# Redesigning a nanobody against Cas2

The target was the CRISPR-associated protein Cas2 from Alphaproteobacteria.

Target sequence: MAYFMINYDLEKSKDYQKLITELERLGAAKAALSSWFVELDNTTSEVRDHLSGFVDDDDILIVTAFITKPRYTRMKTPGHNWLNDRFN

Starting nanobody, numbered sequentially along the chain: DVQLVESGGGSVQAGGSLRLSCAASGKTKGLLTMGWFRQAPGKEREGVAAGSRRSGSTYYADSVKGRFTVSLDNAENTVYLQMNSLKPEDTALYYCAAAYLFTREFYEPSRYDYWGQGTQVTVSS

All structures and effects described here were predicted by computer, not measured.

## The CDR3 loop

The first mutant, F106W, replaced a CDR3 phenylalanine that had no steady contact with Cas2. The predicted interaction gained strength over the starting design, and this mutant became the template, the best design so far, on which later replacements were made. W106 made no steady contact either, so the contacts did not explain the gain.

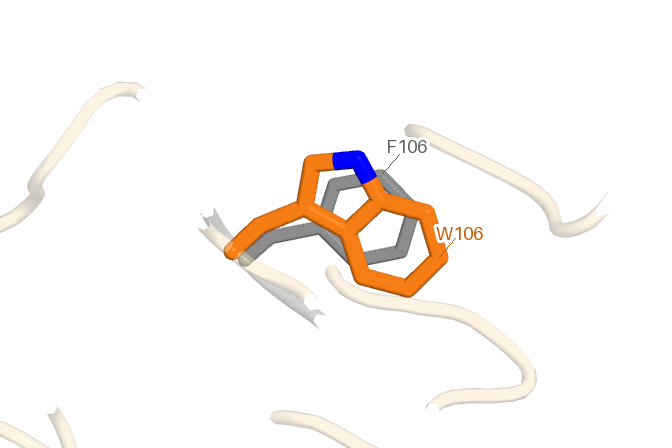
F106W, with no target residue near enough to draw; in the close-ups, old side chains are gray, new ones orange and target residues blue. These views use one predicted model apiece and draw its polar contacts as dashes; only those that persist from model to model count as bonds in the text.

F102W altered a residue that packed against target M1 and D41 and used its backbone to hydrogen-bond with target D41 and N42. The mutant ranked far below the template in predicted binding. W102 kept those contacts, but binder R54 stopped packing against target D41 and N42, and binder T103 came away from target L26. The larger ring may have been hard to fit without shifting its neighbors.

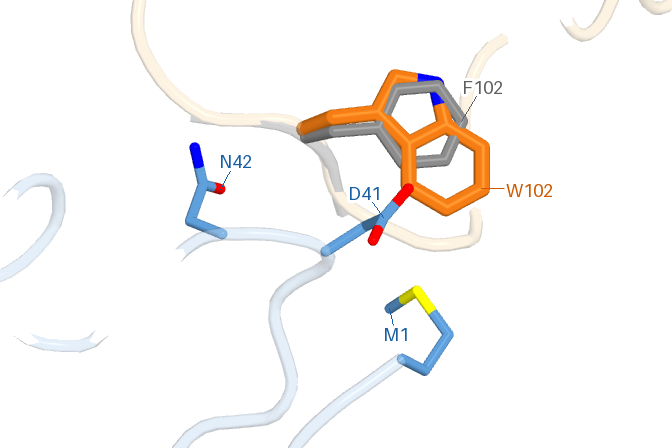
F102W with target M1, D41 and N42.

R104S replaced an arginine that lay against target M1 and E39 and formed a salt bridge with the latter. Predicted affinity moved sharply downward. The serine only grazed M1, and binder R111 lost a hydrogen bond to the backbone of target L26. A short, neutral side chain probably lacked both the reach and the charge to hold E39.

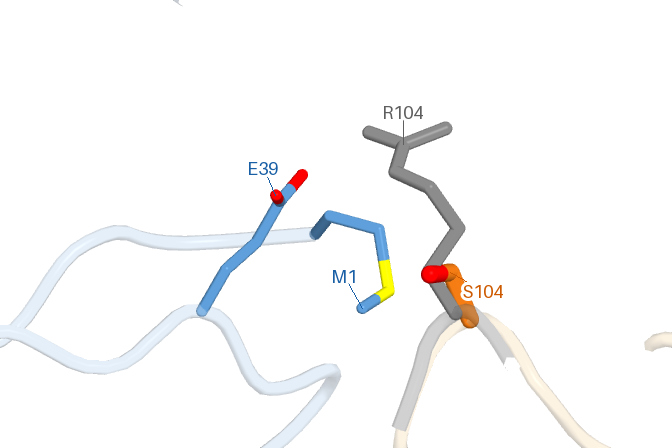
R104S with target M1 and E39.

D113E lengthened an aspartate that formed a salt bridge with target R25 while sitting near the like charge of target E22. The prediction flagged a drop in affinity. E113 kept the bridge and packed against R25, but stayed close to E22. Binder R54 lost its packing on target D41, and binder R111 its bond to the target L26 backbone. Keeping the charge while adding length may have nudged the binder out of position.

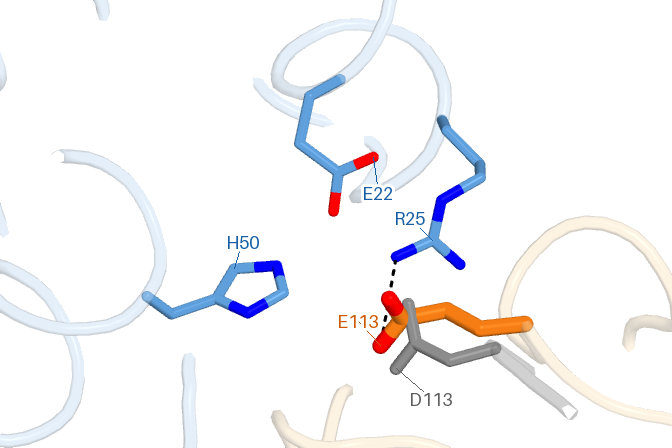
D113E with target E22, R25 and H50.

## CDR1, CDR2 and the middle of CDR3

S55A + R104N changed a CDR2 serine that hydrogen-bonded to target D41, along with the arginine paired with target E39. Predicted binding deteriorated greatly. A55 had no steady contact, and N104 packed against target M1 but made no salt bridge. Binder R111 gained packing on target R25, while binder R54 and T103 lost theirs. The replacements could not be judged separately, though the result fitted the idea that target E39 needs a positive partner.

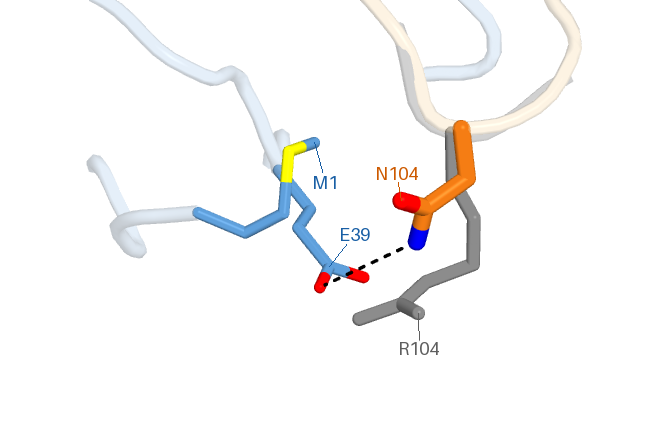
R104N with target M1 and E39.

L32D put an acid in place of a CDR1 leucine that rested against target E46. Benchmarked against the template, it ranked lower for predicted binding. D32 lost that packing and only brushed target D41 and N42. With target D41 and E46 both acidic, this was probably an unfavorable place for another negative charge.

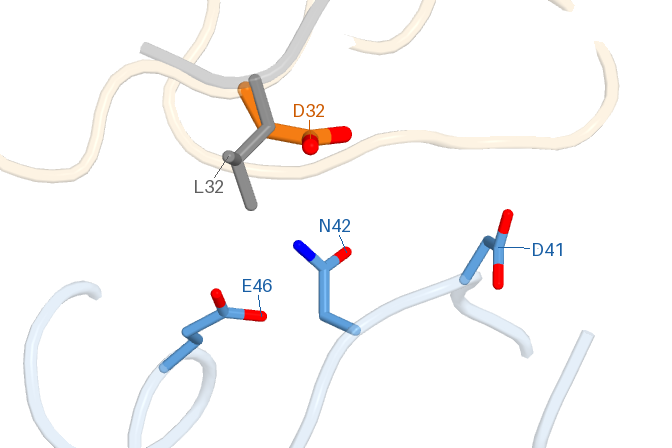
L32D with target D41, N42 and E46.

R54T + L101S shortened two side chains. R54 had packed against target D41 and N42 and hydrogen-bonded to the D41 backbone, while L101 had nestled among target L26, L40, N42 and H50. The predicted interaction was far weaker than the template's. The mutant could not be placed on Cas2 with confidence, so no new contacts could be read. Losing the leucine's hydrophobic surface, the arginine's reach or both could have been responsible.

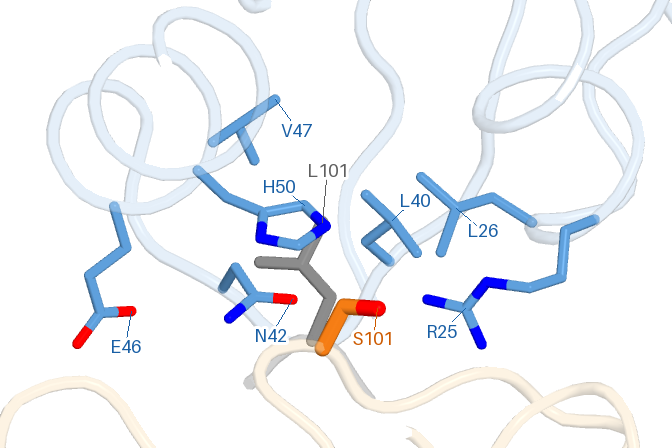
L101S with surrounding target residues, including L26, L40, N42 and H50.

## CDR3 around target R25 and L26

D113G removed the side chain that paired with target R25 and lay near target E22. The mutant ranked well below the template as a predicted binder, and no reliable bound arrangement emerged. Glycine cannot form a salt bridge, and its flexibility may also have loosened the loop.

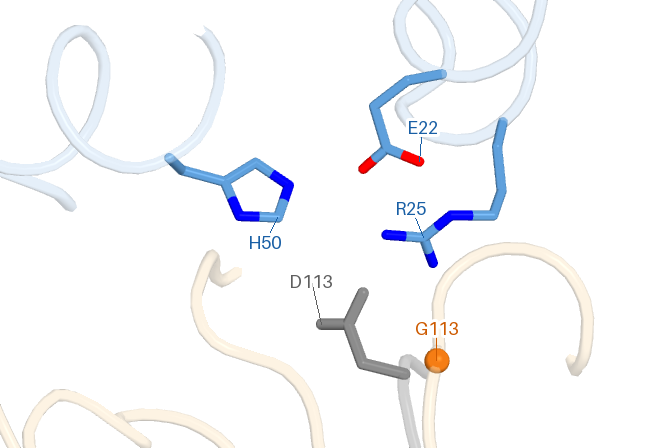
D113G with target E22, R25 and H50.

D113S exchanged the same salt-bridging aspartate for a small, neutral, polar residue. Predicted affinity fell steeply, and the binder's placement was again uncertain. Since serine fared as poorly as glycine, flexibility alone seemed an unlikely cause. The attraction to target R25 probably mattered more than any repulsion from target E22.

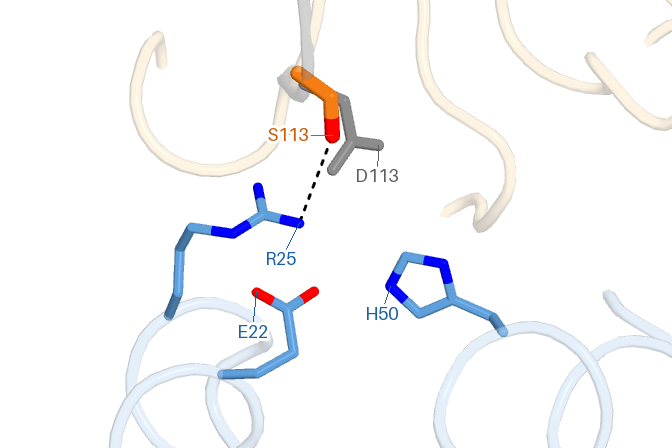
D113S with target E22, R25 and H50.

S110D added a negative charge to a residue whose backbone hydrogen-bonded to target R25. Predicted affinity came out about level, and the template was kept. D110 preserved the backbone bond but formed no salt bridge, suggesting that the side chain mattered little. Binder R111 lost its bond to the target L26 backbone here too, so that loss was unlikely to explain the earlier declines by itself.

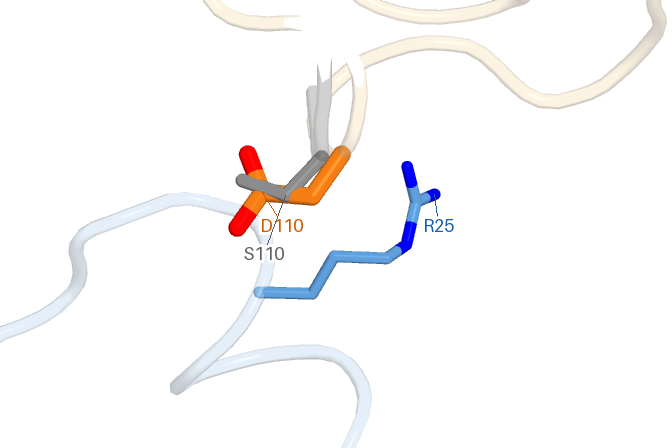
S110D with target R25.

L101Y put a large aromatic side chain where leucine had packed among target L26, L40, N42 and H50. Modelled binding deteriorated severely, leaving no trustworthy picture of the complex. The site may have been too closely fitted to leucine to accept a rigid ring and its hydroxyl.

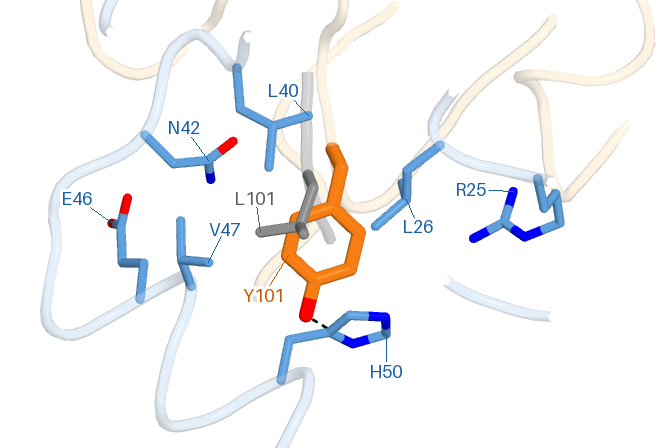
L101Y with surrounding target residues, including L26, L40, N42 and H50.

L101I + D113E combined two conservative replacements, one at that same leucine and one at the aspartate paired with target R25. Against the template, the mutant ranked far lower for predicted binding, and its position on Cas2 was unresolved. D113E alone had cost less, which suggested that isoleucine added to the damage, at least in this pairing. Its branch lies closer to the backbone than leucine's and may have fitted poorly.

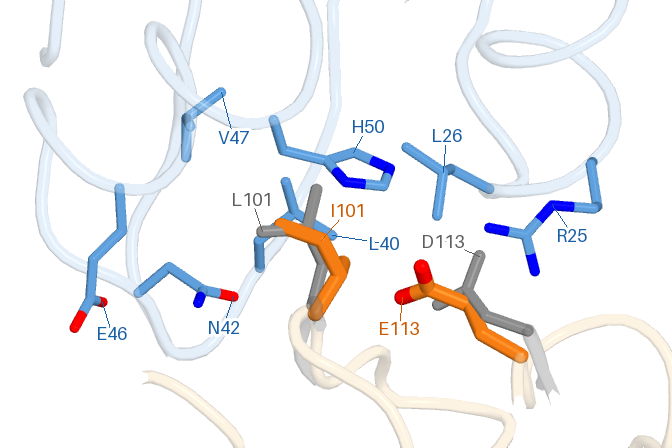
L101I + D113E with nearby target residues, including R25, L26, L40 and H50.

## Contacts with target D41 and R25

F102L + Y112Q replaced two aromatic residues. F102 had packed against target M1 and D41 and made backbone hydrogen bonds with D41 and N42, while the backbone of Y112 had bonded to target R25. The predicted interaction gained strength, and this mutant became the template.

Both positions kept their backbone bonds, and L102 still packed against D41, though no longer against M1. Binder R54 lost its packing on target D41 and N42, and binder S55 its hydrogen bond to D41. The contacts did not explain the gain, and neither replacement could be credited alone. A preference for less bulk at position 102 would, however, fit the F102W result.

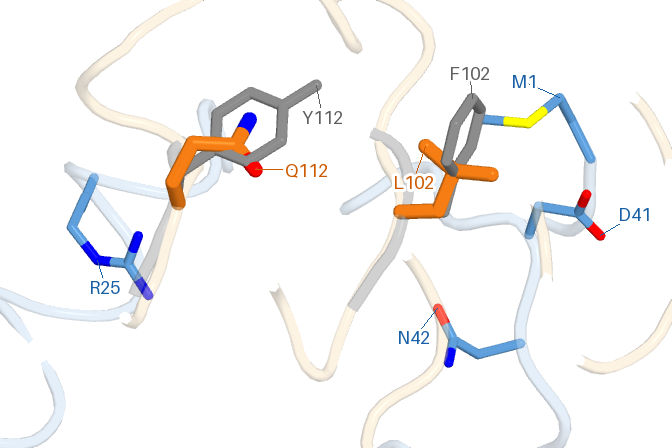
F102L + Y112Q with target M1, R25, D41 and N42.

S52N changed a CDR2 serine that had no steady contact with Cas2. The mutant ranked above the template in predicted binding and took its place. N52 formed a hydrogen bond to target D41. Asparagine reaches farther than serine, and its amide probably bridged a gap that the hydroxyl could not.

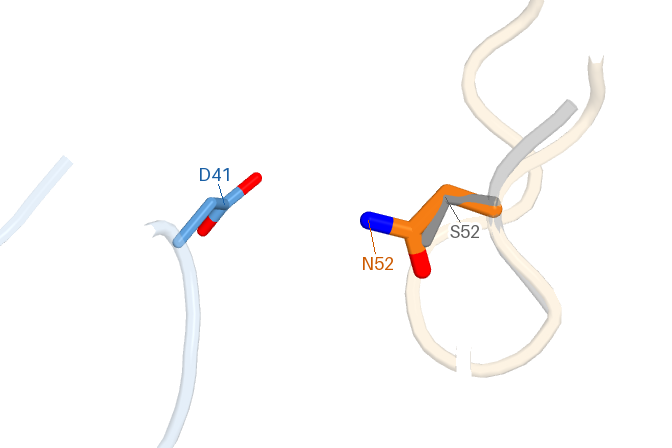
S52N with target D41.

S110R placed a long, positive side chain on the serine position whose backbone bonded to target R25. Predicted affinity hardly moved, and the template stayed. R110 made the same backbone bond. With either charge tolerated, this position appeared to contribute mainly through its main chain.

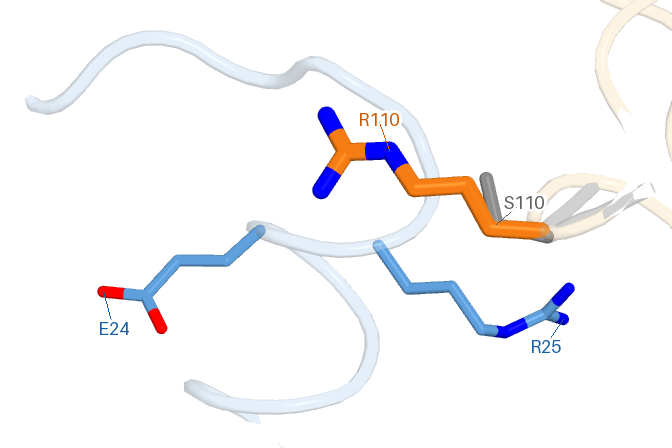
S110R with target E24 and R25.

## The acidic patch and the helix edge

L32D + R54I altered CDR1 and CDR2 together. In this template, L32 only lightly touched target D41, N42 and E46, while R54 formed salt bridges with D41 and E46 and a hydrogen bond to the D41 backbone. The prediction flagged a large fall in affinity.

D32 sat near the like charge of E46, and I54 merely grazed target T43 and E46. Binder R104 also lost its packing against target M1 and E39. The pair removed a positive charge and added a negative one beside an acidic surface, which probably turned attraction into repulsion, although the share due to R54I was not isolated.

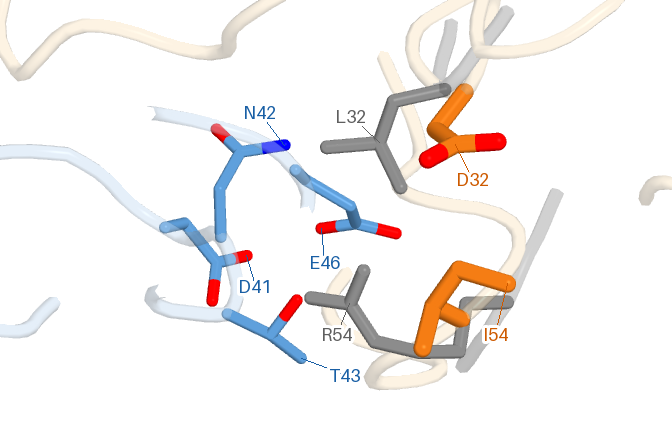
L32D + R54I with target D41, N42, T43 and E46.

R111D reversed the charge of a residue that packed against target L26 and hydrogen-bonded to target R25 through both its backbone and its side chain. Predicted binding deteriorated. D111 kept only the backbone bond, while binder N52 lost its bond to target D41 and binder Q112 its bond to R25. Aspartate was probably too short to cover L26, and it could not donate a hydrogen bond to the R25 backbone as arginine had.

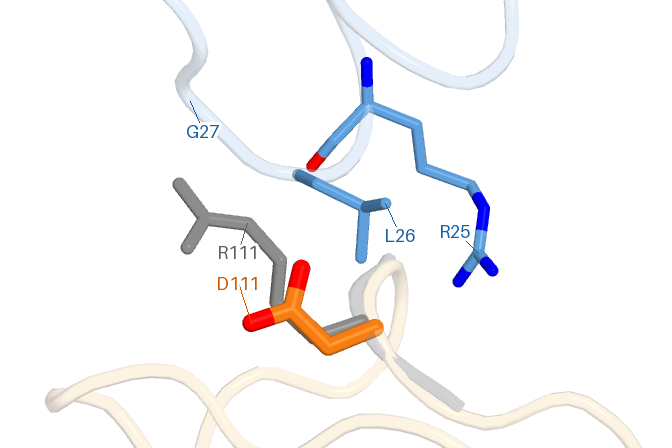
R111D with target R25, L26 and G27.

## The resulting interface

The best design carried S52N + F102L + F106W + Y112Q. It ranked far above the starting nanobody in predicted binding, and its interface was modelled with confidence.

Final sequence: DVQLVESGGGSVQAGGSLRLSCAASGKTKGLLTMGWFRQAPGKEREGVAAGNRRSGSTYYADSVKGRFTVSLDNAENTVYLQMNSLKPEDTALYYCAAAYLLTREWYEPSRQDYWGQGTQVTVSS

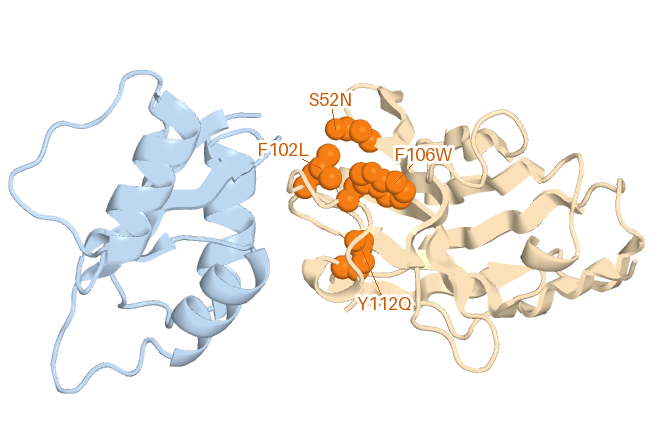
The final complex, with the target pale blue, the binder pale orange and the side chains that differ from the start as orange spheres.

The predictions favor an interface carried mostly by CDR3. At its center they favor leucine at binder position 101, fitted among target L26, L40, N42, V47 and H50 and supported by binder Y100 and T103. Binder position 102 bonds through its backbone to target D41 and N42, and did best as leucine, paired with binder Q112. Tryptophan is favored at binder position 106, for reasons the contacts leave open.

Around that center, the predictions favor matching charges and hydrogen-bond donors: binder R104 for target E39, binder R54 for target D41 and E46, and binder N52 for target D41. At target R25 they favor the short acid of binder D113, the long side chain of binder R111, and backbone bonds from binder positions 110 to 112, with freedom in the side chain at 110.

The changes to avoid in the binder, by these predictions, are an acid at 32 or 111, tryptophan at 102, and any of the tested departures from L101, R104 or D113. Giving up R54 also looks risky, though it was only tried alongside other replacements.